Engineer: The target is the anti-sigma F factor antagonist from Clostridia.

Target sequence: MSFIFNSKNRTLLVKITGELDLVTAKEFRERLDKAIDEMFTKNLFLDLTRVSFIDSSGLGVILGRYRKIQEKRGIMIIYGMNTNIKRILELSGILSIIPAFNSENEAWTYLERKSLKEA

Starting minibinder sequence: PTRKELVQAAIRTWVDYVRELSGFSPEELAVRAIWHLEMWQARAKEKGVGALSDESFEQTKEFIKRISKQ

The two are predicted to dock like this:
């Protein structure tokens, strides 16, 4: 499992490759928390384009980071789900909680609209 | 910790977060958690590793029903 981190305008973009499960969940959580803290992150984008599977351990990490971002009054967004991942997140209730889109561009558009409403 | 214990701990964490964040009813939480458990079990059987025994699987479904009412 690997990660690519980018930061722009206090938004941390994380591209994840592999599976998010019992084996990988600890590393996923630790790497995310470290990056969020070190980059003074307010908003979090998860790029799931290269994620092949997520179990309840992976879902727990995602939801835990959602809560962390909400406590900072930030916005968490996910995008790039394939059909299998979309079904997993849909059945788990994640798509009722976290805004999800097909692309990074849609995620930025959503964030911009939310920021203008709060201004 | 046993495989069952690890799976149940992960499910409890997910249920606790979703209850707090979604407002789903106890019944909806249970249905969704059981669907996820079934998908996980099917994938573990497909990979030939990590599947719960039938007994542990049924015990985990009962666990889900119990914690969803909390």
């Amino acid at each position: 499992m690997s990660f690519i981190f980018n930061s722009k305008n206090r938004t941390l973009l994380v591209k994840i490759t592999g599976e998010l499960d019992l084996v990988t969940a600890k590393e996923f959580r630790e790497r995310l928390d470290k990056a969020i803290d070190e980059m003074f992150t307010k908003n979090l984008f998860l790029d799931l384009t290269r994620v092949s599977f997520i179990d309840s351990s992976g879902l727990g990490v995602i939801l835990g980071r959602y809560r962390k971002i909400q406590e900072k009054r930030g916005i968490m967004i996910i995008y790039g789900m394939n059909t299998n991942i979309k079904r997993i997140l849909e059945l788990s209730g994640i798509l009722s909680i976290i805004p999800a889109f097909n692309s990074e561009n849609e995620a930025w558009t959503y964030l911009e609209r939310k920021s203008l409403k709060e201004a | 910790p046993t495989r069952k214990e690890l799976v149940q701990a992960a499910i409890r964490t997910w249920v606790d977060y979703v209850r707090e964040l979604s407002g789903f009813s106890p019944e909806e939480l249970a249905v969704r958690a059981i669907w996820h458990l079934e998908m996980w079990q099917a994938r573990a059987k497909e990979k030939g590793v990590g599947a719960l025994s039938d007994e542990s699987f049924e015990q985990t479904k009962e666990f889900i029903k119990r914690i969803s009412k909390q």

Analyst: All structures and effects discussed here are predicted by models, and none has been measured in an experiment.

Engineer: What does p.Trp40Ala, in the binder's second helix, do?

Analyst: Predicted affinity stays about the same. Trp40 rests against target Asp55, whereas alanine contacts target Phe53. Binder Ala10 and Ser22 also lose their contacts with target Ser56 and Ile97, respectively. The large ring seems dispensable here, and the starting design remains the baseline.

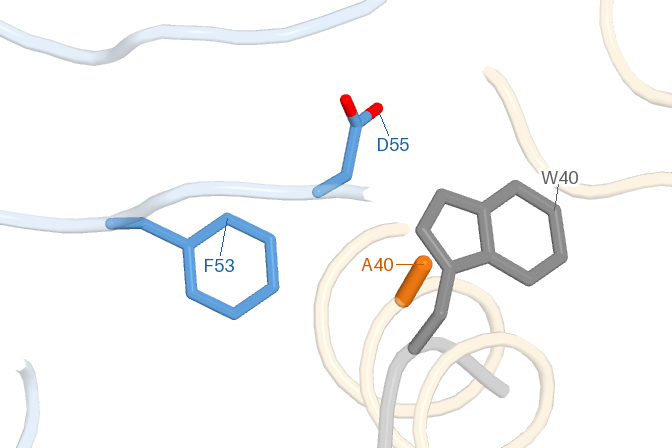
Close-up of p.Trp40Ala, with the old side chain in gray, the new one in orange, and target Phe53 and Asp55 in blue. The close-ups each come from a single predicted structure, whose polar contacts are dashed; the text goes by what most predictions agree on, which may be fewer bonds.

Engineer: And p.Arg32Tyr, in the same helix?

Analyst: Predicted affinity decreases. Arg32 hydrogen-bonds to the backbone of target Glu90 and Leu91 and lies against Leu91 and Gly93. The variant has no reliable binding pose. Tyrosine probably cannot replace arginine as a donor to the backbone oxygens near the end of a target helix.

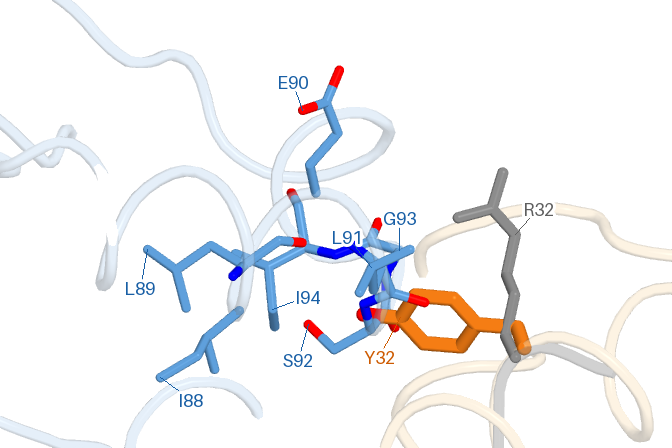
The p.Arg32Tyr variant laid onto the baseline's pose, beside target Ile88 through Ile94.

Engineer: How about p.Leu21Val, in the first helix?

Analyst: It decreases predicted affinity. Leu21 sits against target Tyr66 and Ile97, while the valine variant cannot be placed with confidence. Valine is shorter and less suited to a helix, so it may fall short of this hydrophobic patch or unsettle the binder.

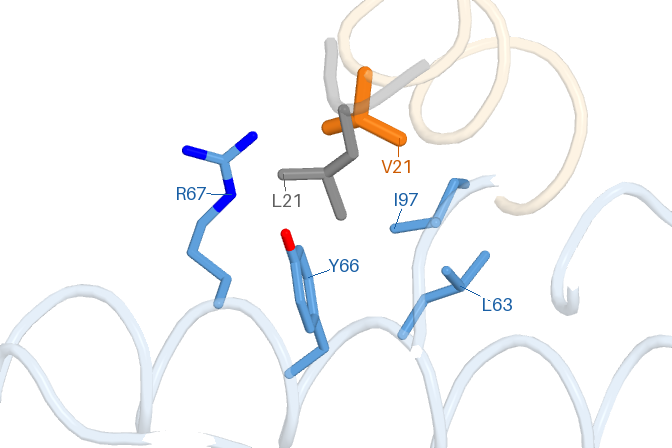
The p.Leu21Val site with target Leu63, Tyr66, Arg67 and Ile97.

Engineer: What happens with p.His36Tyr, in the second helix?

Analyst: Here predicted affinity decreases too. His36 contacts target Asp55, Ser56 and Leu59 and hydrogen-bonds to the Ser56 backbone. With tyrosine the pose is uncertain, perhaps because the longer aromatic side chain crowds the site.

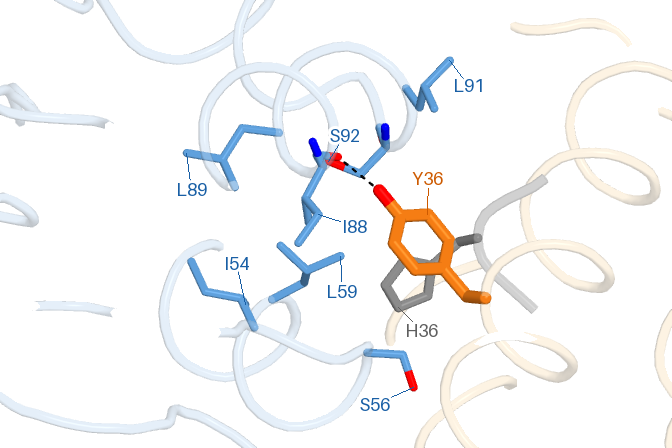
View of p.His36Tyr among target residues including Ser56, Leu59, Ile88 and Ser92.

Engineer: What about p.Thr13Asn, in the first helix?

Analyst: Predicted affinity is essentially unchanged. Threonine and asparagine both only graze target Gly60, so this exchange of small polar residues seems to have little to act on.

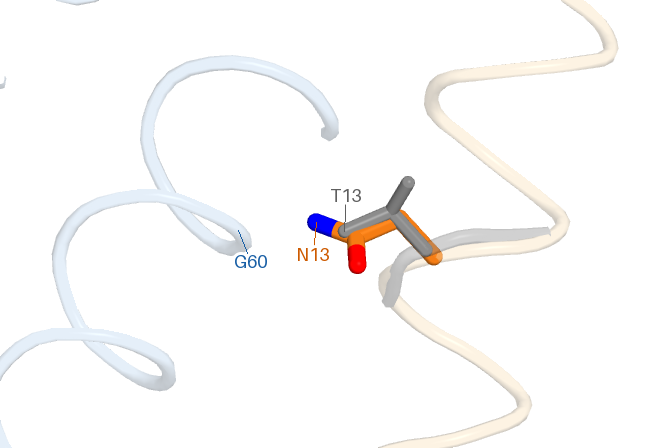
The p.Thr13Asn mutation beside target Gly60.

Engineer: Back at binder position 36, how does p.His36Ile fare?

Analyst: It leaves predicted affinity about level. Isoleucine gives up histidine's contacts, including the hydrogen bond, and meets target Ile88 instead. The hydrophobic contact may offset that loss. The baseline keeps histidine.

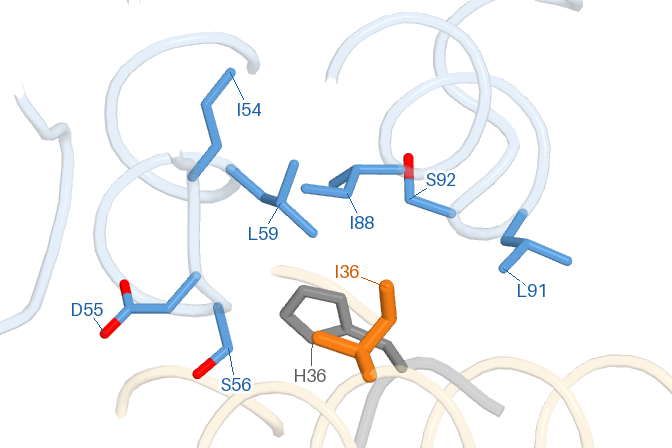
Close-up of p.His36Ile with target residues including Asp55, Ser56, Leu59 and Ile88.

Engineer: How does p.Met39Val, one turn along, compare?

Analyst: There is little change in predicted affinity. Methionine reaches target Ile88 and Leu91, while the shorter valine touches target Phe53. One hydrophobic contact site apparently substitutes for another.

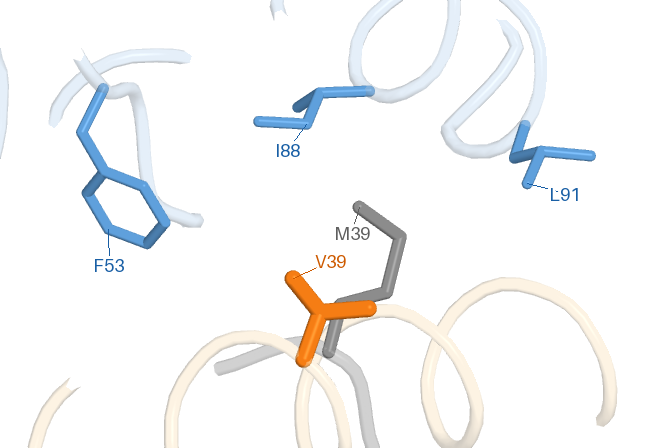
View of p.Met39Val with target Phe53, Ile88 and Leu91.

Engineer: And p.Ala10Val, in the first helix?

Analyst: A decrease in affinity is predicted. Ala10 lies against target Ser56 and Ser57, and no dependable pose emerges with valine. The helices may approach closely enough here to admit a methyl group but exclude a branched side chain.

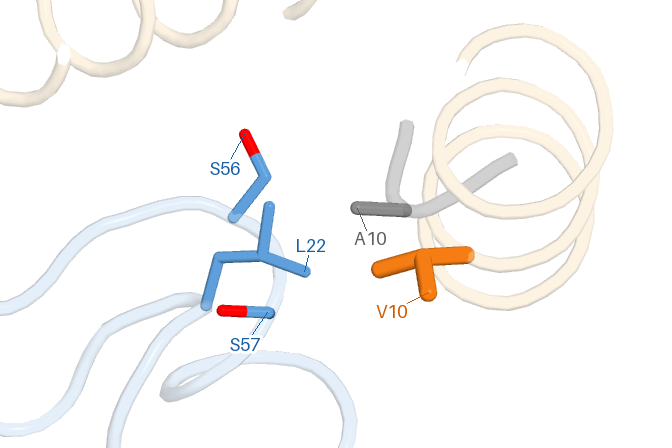
The p.Ala10Val site with target Leu22, Ser56 and Ser57.

Engineer: What follows from p.Lys47Tyr, late in the second helix?

Analyst: Predicted affinity holds steady. Lys47 forms a salt bridge with target Glu19, while tyrosine finds no lasting contact. That bridge appears expendable, possibly because binder Arg43 also pairs with the same glutamate.

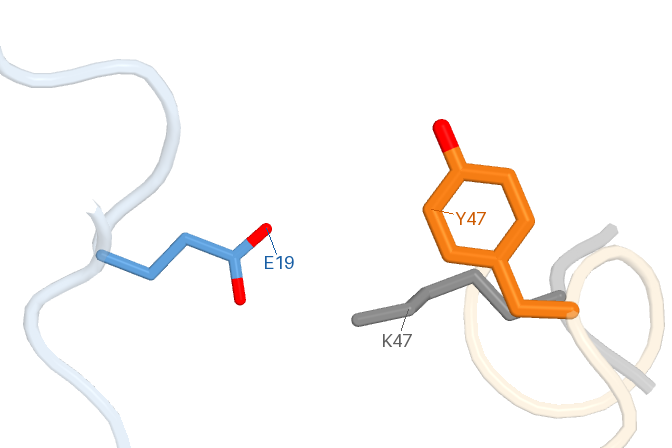
The p.Lys47Tyr mutation shown with target Glu19.

Engineer: What does p.Arg32Pro do?

Analyst: Predicted affinity decreases, and the variant's placement is unreliable. Proline cannot donate arginine's hydrogen bonds to target Glu90 and Leu91, and it may also distort the binder's second helix.

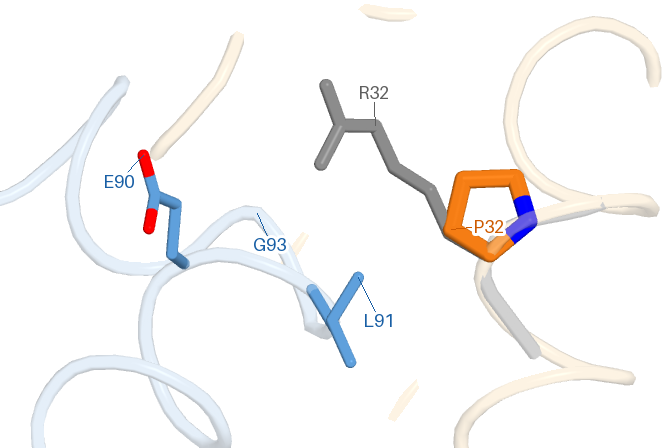
The p.Arg32Pro variant superimposed on the baseline's pose, with target Glu90, Leu91 and Gly93.

Engineer: How about p.Ser22Met, at the end of the first helix?

Analyst: Predicted affinity hardly moves. Methionine keeps serine's contact with target Ile97 and adds Gly93 and Ile94. However, binder Ala10 loses target Ser56, and binder Trp14 loses its hydrogen bond to the target Ser92 backbone. The gains and losses may cancel.

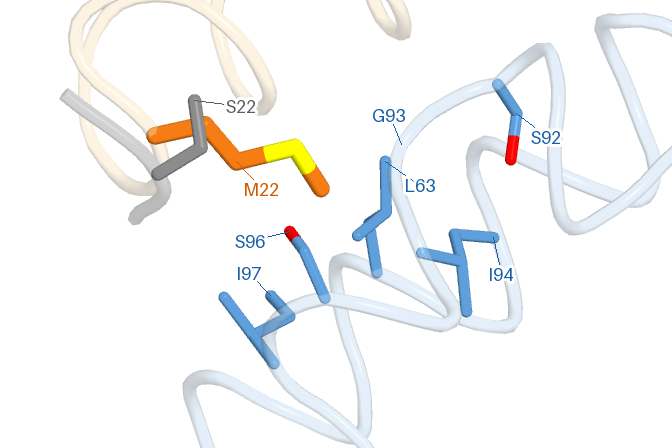
Close-up of p.Ser22Met with target residues including Gly93, Ile94 and Ile97.

Engineer: And p.Arg43Trp, in the second helix?

Analyst: The predicted affinity is similar to the baseline's. Tryptophan still contacts target Phe53 and lies against Glu19, but cannot form arginine's salt bridge. Binder Lys47 loses its bridge too, while binder Tyr17 picks up target Gly60. Charge pairing here seems replaceable by packing.

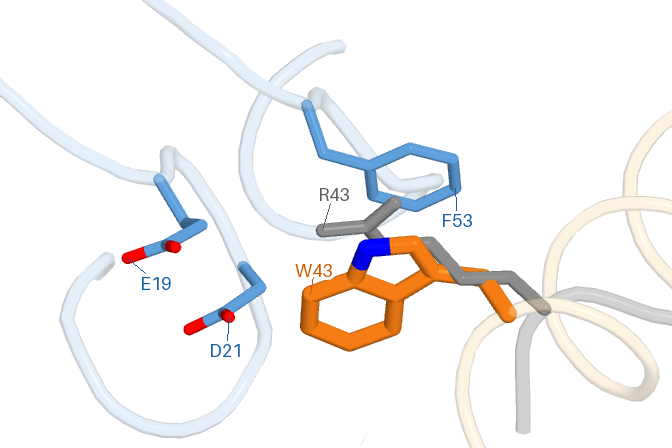
The p.Arg43Trp site with target Glu19, Asp21 and Phe53.

Engineer: What happens with p.Trp14Tyr, in the first helix?

Analyst: Predicted affinity increases, and this variant becomes the baseline. Tyrosine retains the contacts with target Leu59 and Ser92 and the hydrogen bond to the Ser92 backbone, and adds Leu63. Binder Leu21 also reaches target Leu63, though binder Ala10 loses target Ser56. The smaller ring may let the helix settle more snugly while still supplying a donor.

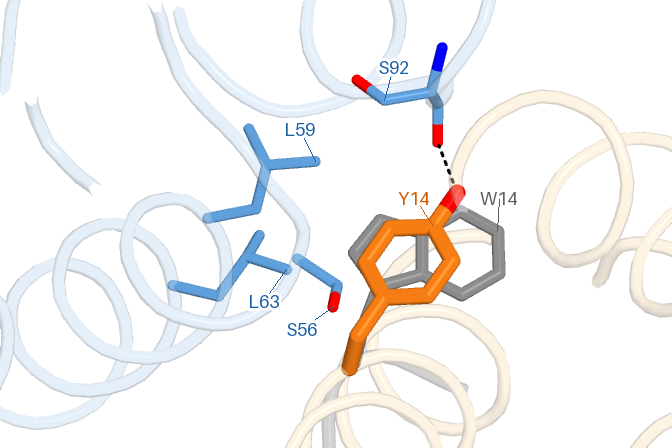
View of p.Trp14Tyr with target Ser56, Leu59, Leu63 and Ser92.

Engineer: With Tyr14 in the binder, how does p.His36Ile fare?

Analyst: It brings a large increase in predicted affinity and is carried forward. In this background histidine contacts target Leu59 and Ser92 without its earlier hydrogen bond. Isoleucine keeps both contacts and adds Ser56. The same mutation is neutral alongside Trp14, which suggests that Tyr14 reshapes their shared site so that a compact hydrophobic residue fits with no hydrogen bond to sacrifice.

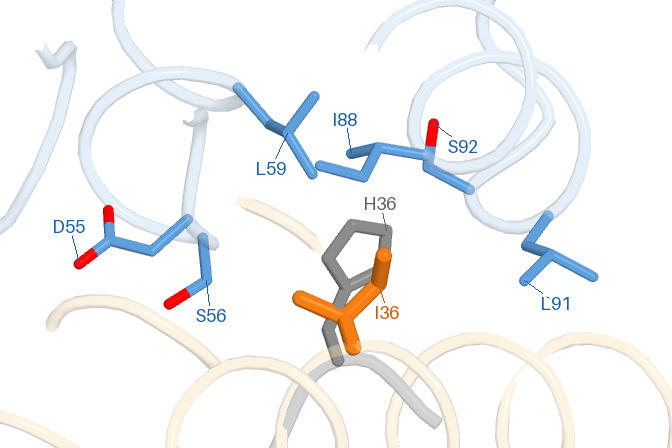
The p.His36Ile mutation with target residues including Ser56, Leu59 and Ser92.

Engineer: What about p.Arg32Thr on that baseline?

Analyst: Predicted affinity decreases sharply. Arginine still bonds to the backbone of target Glu90 and Leu91 in the baseline, whereas the variant has no trustworthy pose. Threonine can donate a hydrogen bond, but it is uncharged and probably too short to reach.

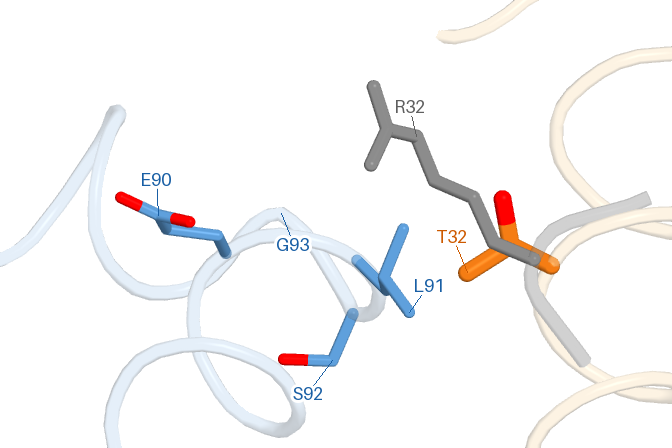
Close-up of p.Arg32Thr with target Glu90, Leu91, Ser92 and Gly93.

Engineer: And p.Arg32Pro in this background?

Analyst: The decrease in predicted affinity is large, again without a clear pose. Helix distortion may contribute, but tyrosine and threonine also fare poorly, so losing arginine's hold on the target backbone is the likelier common cause.

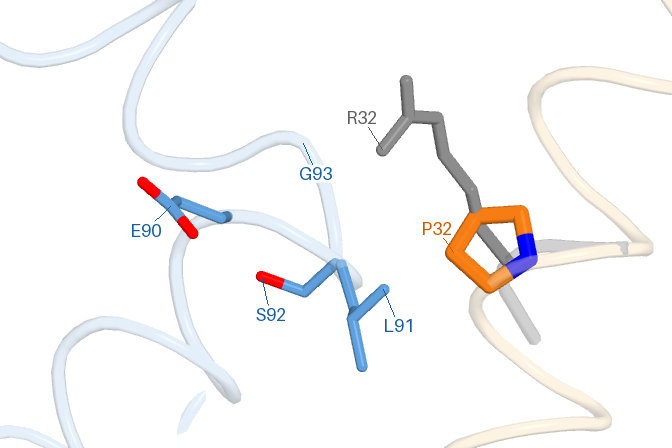
The p.Arg32Pro variant overlaid on the baseline's pose, beside target Glu90 through Gly93.

Engineer: What does p.Phe24Leu do, in the loop between the first two helices?

Analyst: It greatly decreases predicted affinity. Phe24 rests on target Gly93, and leucine makes no consistent target contact. Glycine leaves the backbone exposed, a surface that a flat ring may cover better than a branched chain can.

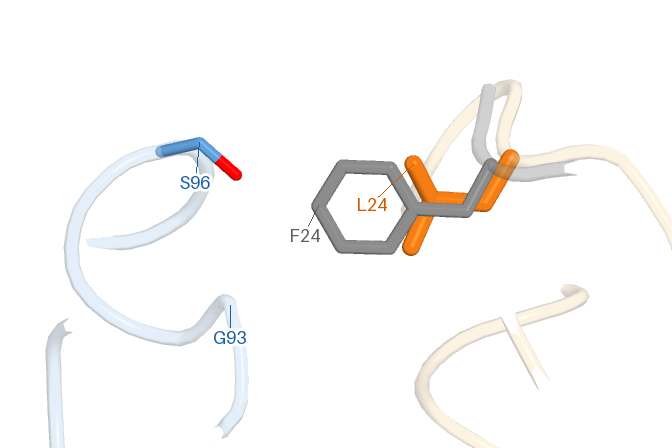
The p.Phe24Leu site with target Gly93 and Ser96.

Engineer: How does p.Phe24Val compare with the baseline?

Analyst: Predicted affinity decreases. Valine also loses target Gly93, and binder Arg32 loses its hydrogen bonds to the target backbone, although binder Ala10 and Met39 gain target Ser56 and Phe53, respectively. Both substitutions point to a need for the ring. The contacts do not clearly explain why leucine costs more.

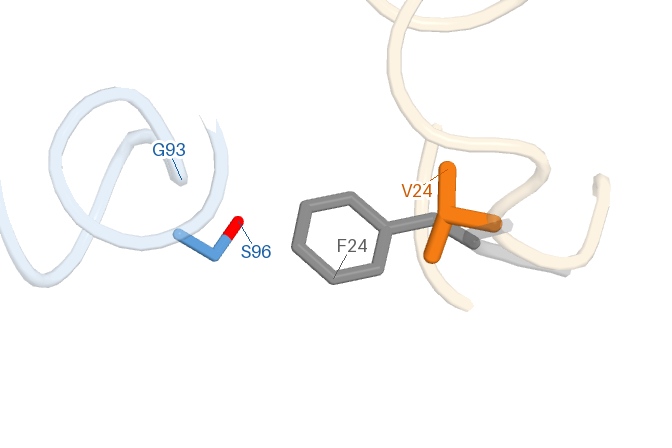
View of p.Phe24Val with target Gly93 and Ser96.

Engineer: And p.Val18Leu, in the first helix?

Analyst: Predicted affinity increases greatly, so the mutation is kept. Valine only brushes target Leu63 and Ser92, while leucine sits against Leu63. Binder Tyr14, Tyr17 and Leu21 also gain target Ser56, Gly60 and Arg67, respectively. Leucine's longer reach and preference for helices may seat this whole face better.

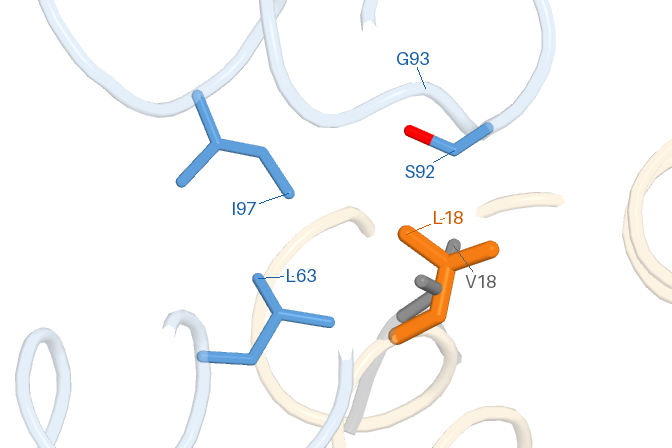
Close-up of p.Val18Leu with target Leu63, Ser92, Gly93 and Ile97.

Engineer: Which design is best overall?

Analyst: The one carrying p.Trp14Tyr + p.Val18Leu + p.His36Ile. Its predicted affinity is far above that of the start, and its interface is modelled with confidence.

Final sequence: PTRKELVQAAIRTYVDYLRELSGFSPEELAVRAIWILEMWQARAKEKGVGALSDESFEQTKEFIKRISKQ

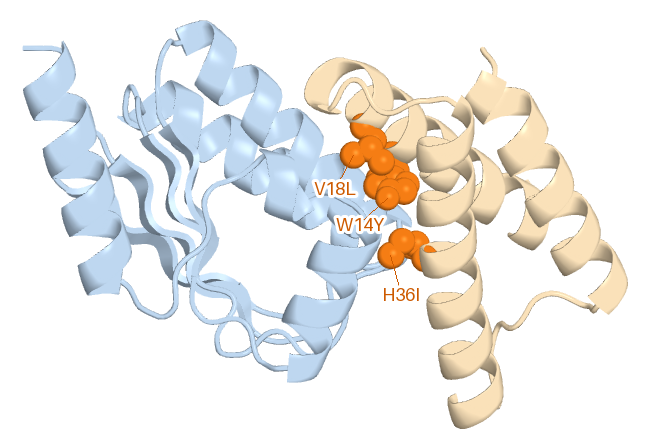
The whole final complex, with the target in pale blue, the binder in pale orange, and side chains that differ from the start as orange spheres.

Engineer: So what does this target want from a binder?

Analyst: The predictions favor well-fitted hydrophobic packing around target Leu59 and Leu63. On the binder, that means tyrosine at 14, which also bonds to the target Ser92 backbone, leucines at 18 and 21, and isoleucine at 36, whose benefit appears once Tyr14 is present. Around target Glu90 to Gly93, they favor binder Arg32 as a long donor to the backbone and binder Phe24 as a flat cover.

They disfavor tyrosine, threonine or proline at binder position 32, leucine or valine at 24, valine at 10 or 21, and tyrosine at 36. Binder positions 13, 22, 39, 40, 43 and 47 each tolerate the one substitution tried in the starting design, and the salt bridges to target Glu19 appear to matter less than the fit at the center.